Side-chain replacements in a minibinder against a histidine phosphatase family protein

Our target was a histidine phosphatase family protein from Pseudomonadota.

Target sequence: MKIVLMRHGQPELDLHSLKSQRFSSHDLGSLVLEYESSDLNFSTLPSEQAIKAAQGCNIAVSSQLPWAISSVRLLGVEEVHHVQKCFRESDLPYLNWQTPKLNFLCWAMIFRLCWLFGFAKNGEPIHEAKERARLGANYLSALANQHESVFLLGHGIMNRLIAKQLKSQGWKQTESTGESYWSYSVFEY

Starting binder sequence: HPEDREDTMLALSFMAAAAGIRRYVRMAREEIRRRRGEFSDAELAARIDFAEDLEAFADHMTRVAMDVLAEVERMKAERRRRGQ

Predicted complex (target, then binder):
């Protein structure tokens, strides 16, 4: 049995490309909404290796975001068999305060670190994200048991949490290509 | 370019913070080892899991910092080719 976890391609609104802009913390909500409504940037393409990894699976699963669906199609997988909200990224929590302005990377690091300590304002607390990852891992394991091979097109943090759950269940990670756009990991049982 | 200096300072700040987090993780793991008999199995698992999450976050910060520095170097090289 095999499970492949892959991170989506680069979104058209790449929040890292906004590094020269500065934001008050209260502005982050609208920025996240704009990001989630964008589509894929087709100037960054998946490797042949990633394409083969995705096409080598019998079942394709993705999160519900438009650029996640577009990523599956760009891999040459014609049908997303399952679209599930449980595979969506873990929300970046933030405060709605007027603050001194910082670039988005600073805010992301600050609030993601706070999130590890339980901060959850405007987002999902870490313990709920871990439970969602446990349920997602069970879902993928059941599909892999039924169909032999499953491909998930997902997100960086949620894929990491799912991978940790798969390992705890006895899945062995046999390949990893890193954490960038289009990166993937292979798990075998 | 002032933007290059700001980006470099950002990356160096992330690397420094990641080093601080790694120090904390080392201390937390030593405390787990030293005080192991004081924790239930569930408390022990939670503490180990948190240390792993912090370590993964420090690794992520380092990767982001290296990507920023690489982008700064690409932009410098592009400006040199264009004579800027």
């Amino acid at each position: 049995m095999k499970i492949v976890l892959m991170r989506h391609g680069q979104p058209e609104l790449d929040l890292h490309s906004l590094k020269s802009q500065r934001f008050s913390s209260h502005d982050l909500g609208s920025l996240v909404l704009e990001y989630e409504s964008s589509d894929l940037n087709f100037s960054t393409l998946p490797s042949e290796q990633a394409i083969k990894a995705a096409q080598g699976c019998n079942i394709a699963v993705s999160s519900q975001l438009p650029w996640a669906i577009s990523s599956v199609r760009l891999l040459g997988v014609e049908e997303v068999h399952h679209v599930q909200k449980c595979f969506r990224e873990s929300d970046l929590p933030y405060l709605n305060w007027q603050t001194p302005k910082l670039n988005f990377l600073c805010w992301a690091m600050i609030f993601r670190l706070c999130w590890l300590f339980g901060f959850a304002k405007n987002g999902e607390p870490i313990h709920e994200a871990k439970e969602r990852a446990r349920l997602g891992a069970n879902y993928l394991s059941a599909l892999a048991n039924q169909h032999e091979s499953v491909f998930l097109l997902g997100h960086g943090i949620m894929n990491r949490l799912i991978a940790k759950q798969l390992k705890s269940q006895g899945w062995k990670q046999t390949e990893s290509t890193g954490e960038s756009y289009w990166s993937y990991s292979v798990f075998e049982y | 370019h002032p933007e290059d200096r700001e980006d470099t300072m950002l990356a160096l700040s992330f690397m420094a913070a990641a080093a601080g987090i790694r120090r904390y993780v080392r201390m937390a793991r030593e405390e787990i080892r030293r005080r192991r008999g004081e924790f239930s199995d569930a408390e022990l698992a939670a503490r180990i899991d948190f240390a792993e999450d912090l370590e993964a976050f420090a690794d992520h910060m380092t990767r982001v910092a290296m990507d920023v520095l690489a982008e700064v170097e690409r932009m410098k090289a592009e400006r040199r080719r264009r004579g800027q």

Every structure here was computed rather than measured, so please take each effect on binding as a prediction.

The first trial made the replacements D7Y and F57V in the starting design, our initial template, meaning the best design so far. The prediction was that they may render the binder far less potent at binding the target. In the template, D7 on the binder's first helix formed a salt bridge with target K19, while F57 on its second helix lay against target M109, R112, L113 and L116. The variant could not be placed reliably. Valine was perhaps too small to stand in for the ring, but this trial could not separate the two replacements.

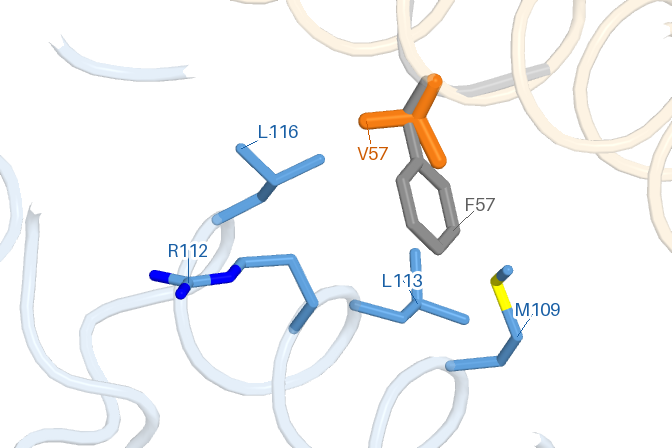
F57V is overlaid on the template's pose, with the old side chain gray, the new one orange, and target M109, R112, L113 and L116 blue. The close-ups each come from a single predicted structure, whose polar contacts are dashed; the description keeps to bonds found in a majority of the models.

After D7S and F14I, in the second trial, the binder was expected to bind far more loosely. F14, on the first helix, had rested against target L105, C106 and M109, and again no trustworthy binding geometry emerged. A branched isoleucine may cover that patch poorly compared with a flat ring, although the change at position 7 clouded the comparison.

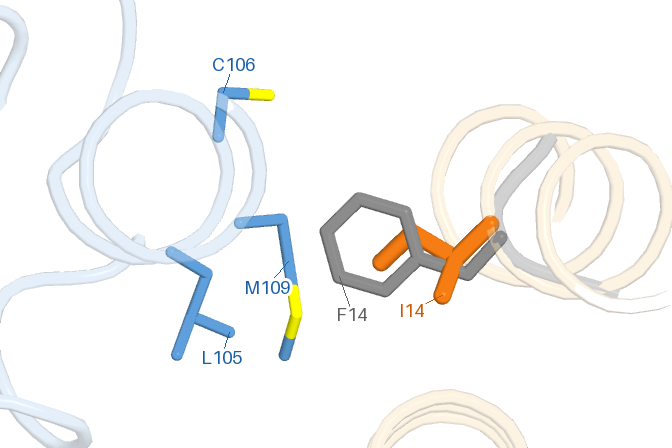
F14I is overlaid on the template's pose, beside target L105, C106 and M109.

Against the template, the third trial's D53E and M61I variant lost heavily on predicted affinity. Both positions lay on the second helix. D53 had formed salt bridges with target K130, R160 and K164, whereas the longer glutamate kept only K164. I61 still touched target M109, as the methionine had, but the binder shifted: its E6 parted from target R22, and its H60 and T-free stretch around V64 lost contact with M109. Preserving charge and hydrophobicity was apparently not enough when the shapes changed.

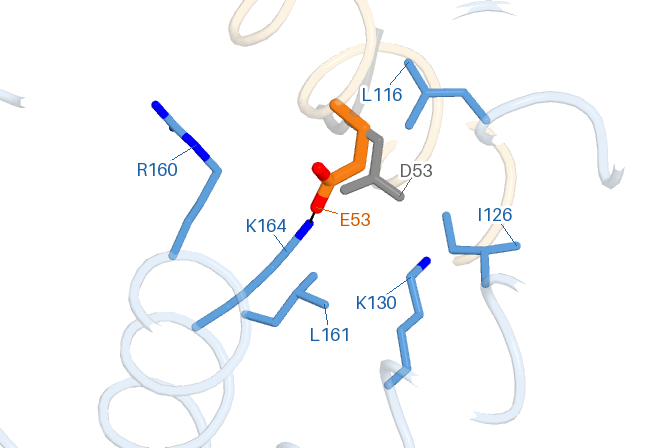
D53E is shown with surrounding target residues, including K130, R160 and K164.

The fourth trial, L10F, was predicted to leave the binder much less potent than the template. The leucine, on the first helix, had leaned on target L105; with phenylalanine, there was no dependable model of the complex. One possible reading is that the ring was too bulky for this spot.

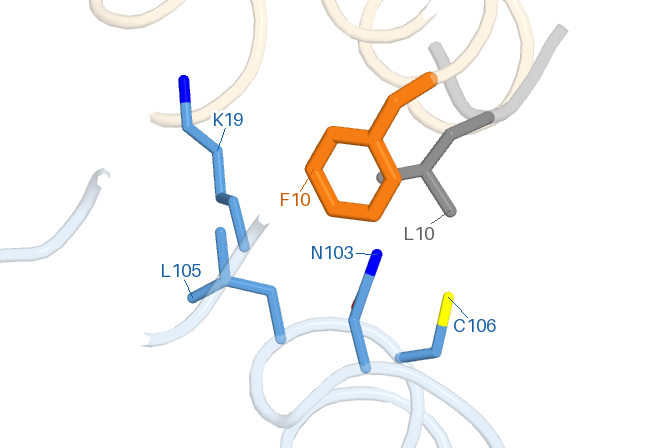
L10F is shown with target K19, N103, L105 and C106.

After L10Q, in the fifth trial, the binder likely bound tighter, according to the modelling. Glutamine traded the contact with target L105 for a hydrogen bond to N103 and packing against C106. Its amide plausibly suited this border between a polar loop residue and a hydrophobic helix surface. Farther along, binder I21 now met target L113, and binder L54 met target L116 and F117. This variant became the template.

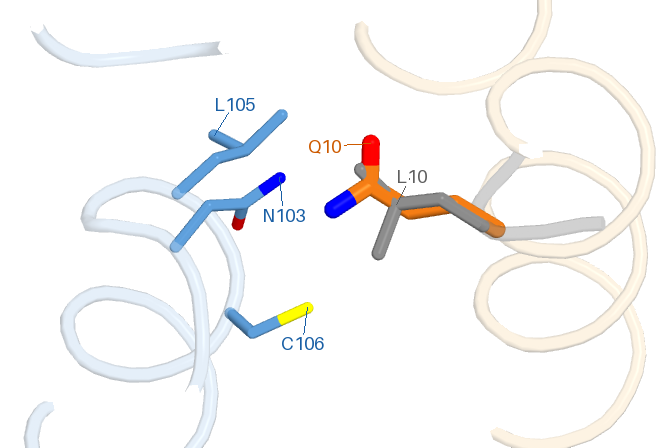
L10Q is shown with target N103, L105 and C106.

In the sixth trial, the E6D and F14M variant lost to that template on computed affinity by a wide margin. Binder E6 had paired with target R22, and F14 had covered target L105, C106 and M109. The variant's placement was too uncertain to read new contacts. Aspartate's shorter reach, the loss of the rigid ring, or both could have been responsible.

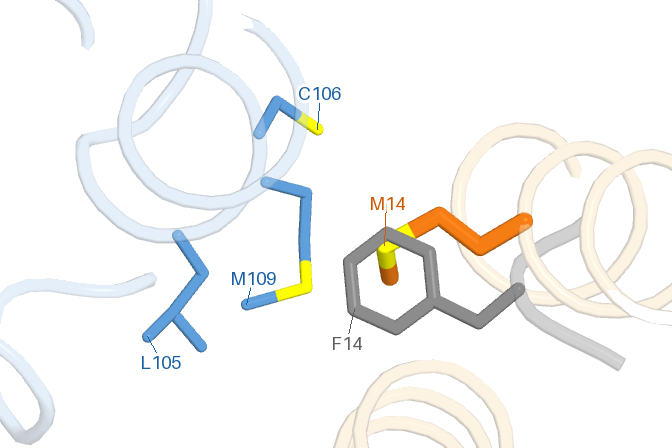
F14M is shown beside target L105, C106 and M109.

The seventh trial combined A56E and V64T, which were predicted to render the binder more potent. On the second helix, A56 had only grazed target R160, while glutamate lay along target K164 and formed a salt bridge with it. Threonine, similar in shape to valine, kept the contacts with target L105 and M109. Meanwhile, binder D49 and E52 lost their bridges to K164, and D53 lost its bridge to R160, so the contacts did not fully explain the gain. Neither replacement could be credited alone, and both entered the template.

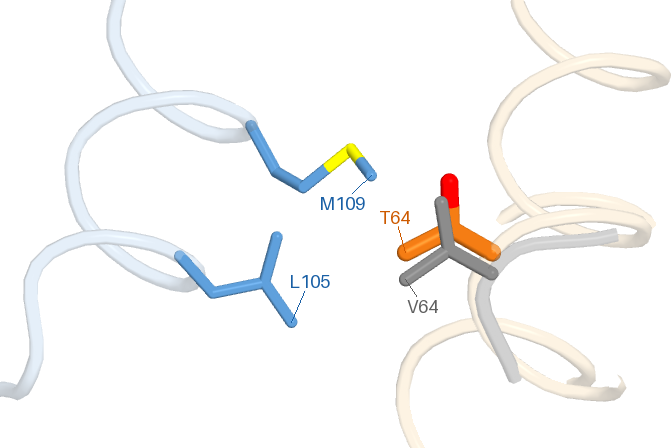
V64T is shown beside target L105 and M109.

After F50H, in the eighth trial, the binder was expected to bind tighter. The phenylalanine, on the second helix, had sat against target L116 and F117. Histidine stayed against F117 and made a hydrogen bond to the backbone of L116, which suggests that a ring with a polar nitrogen could serve both purposes here. Binder Y24 also reached target F117, and binder D49 regained its bridge to target K164. F50H was carried forward.

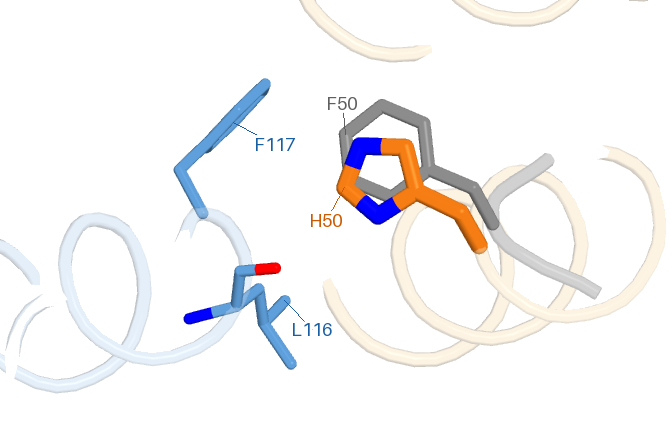
F50H is shown beside target L116 and F117.

Against this template, the ninth trial's E71D variant roughly tied on predicted affinity. E71, on the second helix, had scarcely brushed target K19, whereas aspartate formed a salt bridge with it. An ion pair with a flexible loop lysine may barely repay the cost of displacing water. The template kept E71.

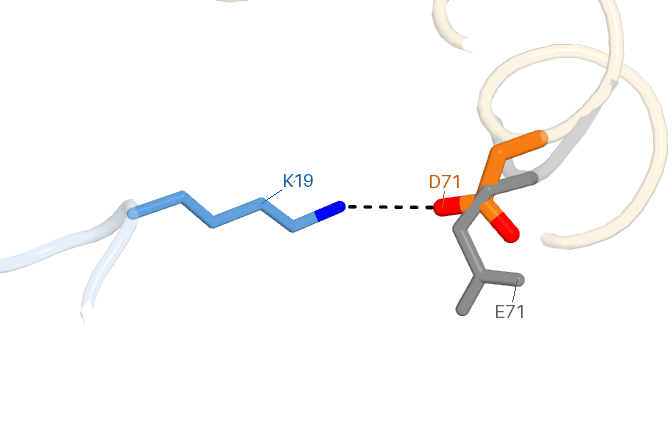
E71D is shown with target K19.

The tenth trial, D7W, was predicted to leave the binder about as potent as the template. Aspartate had both touched target K19 and paired with its charge; tryptophan gave up the salt bridge and lay against target K19 and S20. Either the added packing offset the loss, or this position contributed little. The template stayed as it was.

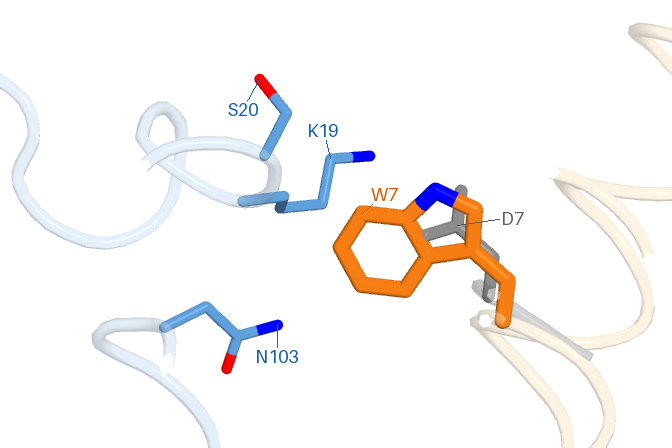
D7W is shown with target K19, S20 and N103.

After F57V alone, in the eleventh trial, the modelled binding was far looser. The ring had spanned target M109, R112, L113 and L116, and with valine the binder found no convincing position. This isolated a replacement from the first trial and supported the idea that a small hydrophobic side chain could not fill that space.

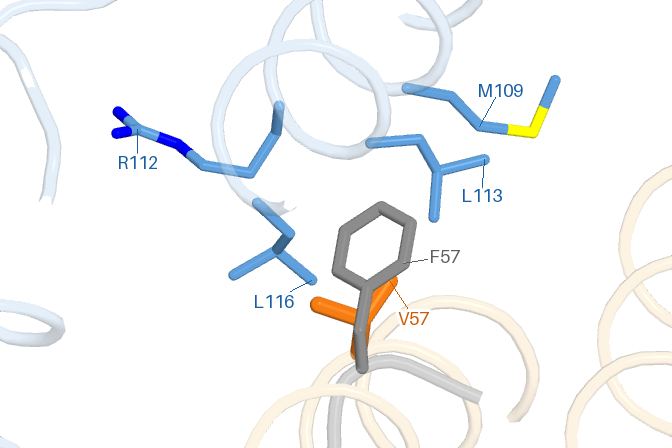
F57V is shown among target M109, R112, L113 and L116.

The twelfth trial's Q10V and F14N variant fell far behind the template on predicted affinity. Valine still touched target C106 but could not keep glutamine's hydrogen bond to N103. Asparagine only skimmed target L105, where F14 had covered L105, C106 and M109. A polar link and hydrophobic packing disappeared together, and either loss may have mattered.

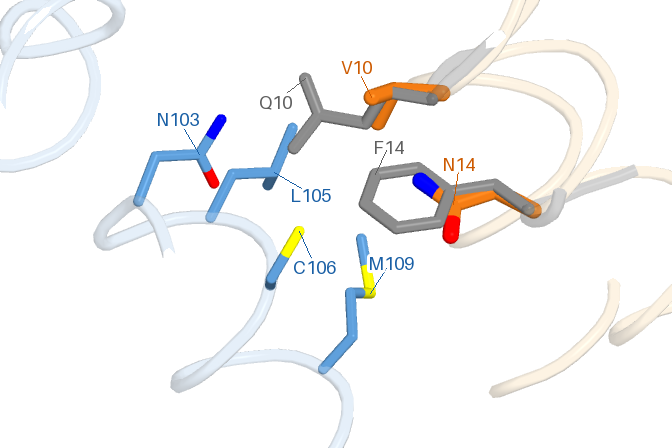
F14N and Q10V are shown with target N103, L105, C106 and M109.

For the thirteenth trial, F57K, the prediction was a far less potent binder. The ring's contacts with target M109, R112, L113 and L116 gave way to an unresolved binding arrangement. Lysine, like valine, lacks a broad flat face, and it would probably also bring a positive charge into a largely hydrophobic site beside R112.

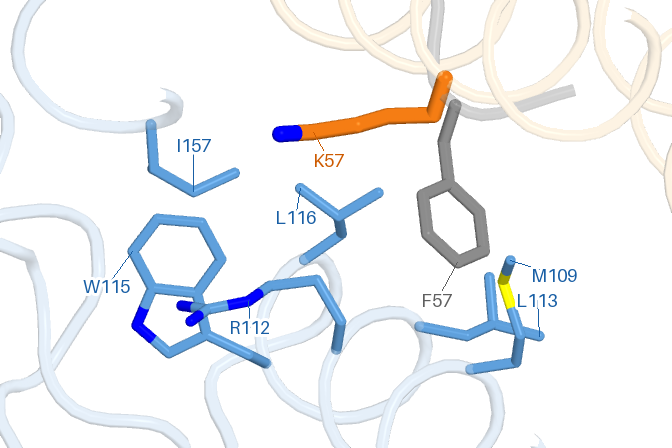
F57K is overlaid on the template's pose, among target residues including M109, R112, L113 and L116.

After I21R, in the fourteenth trial, the binder was expected to bind much more loosely. I21, on the first helix, had nestled against target L113, and the arginine variant could not be positioned with any certainty. A long, charged side chain was presumably a poor partner for that leucine.

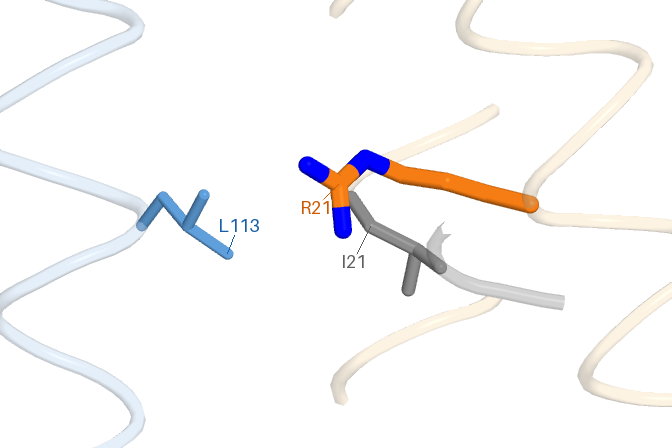
I21R is shown beside target L113.

In the fifteenth trial, the D7G variant came out about level with the template on computed affinity. Glycine lost both the packing and the salt bridge with target K19, and made no lasting contact of its own. Together with D7W, this suggested that D7 was dispensable, and that F14I was the likelier cause of the second trial's loss. The template was unchanged.

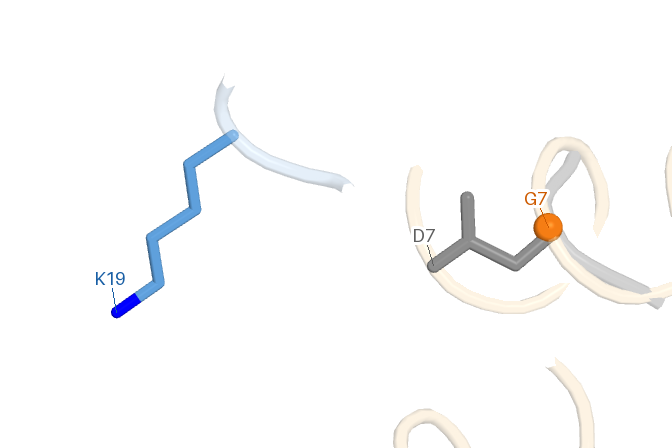
D7G is shown with target K19.

The best design overall was therefore the one from the eighth trial, carrying L10Q, F50H, A56E and V64T. It was predicted to bind far better than the starting design, and its interface was modelled with confidence.

Final binder sequence: HPEDREDTMQALSFMAAAAGIRRYVRMAREEIRRRRGEFSDAELAARIDHAEDLEEFADHMTRTAMDVLAEVERMKAERRRRGQ

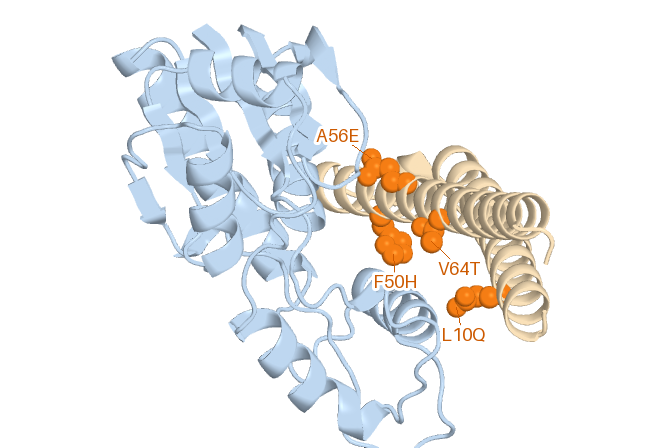
The whole final complex is shown with the target pale blue, the binder pale orange, and the side chains changed by L10Q, F50H, A56E and V64T as orange spheres.

So what did this target want from a binder? The predictions favored hydrophobic cover for the target surface running from L105 to F117. Binder F57 was central, and probably F14 too, although it was only ever replaced alongside another residue. Binder I21, Y24, L54, H60, M61 and T64 filled in around them. At the borders, the predictions favored side chains that could both pack and form hydrogen bonds: glutamine at 10 for target N103, and histidine at 50 for the backbone of target L116. They also favored a design with acidic residues at 49, 53 and 56 facing the target's basic K130 and K164 patch, while salt bridges to target K19 from positions 7 and 71 seemed to matter little.

The predictions argued against a small or positively charged side chain at 57, arginine at 21 and a bulky ring at 10. With less certainty about the individual causes, they also argued against giving up the ring at 14 and against combining D53E with M61I.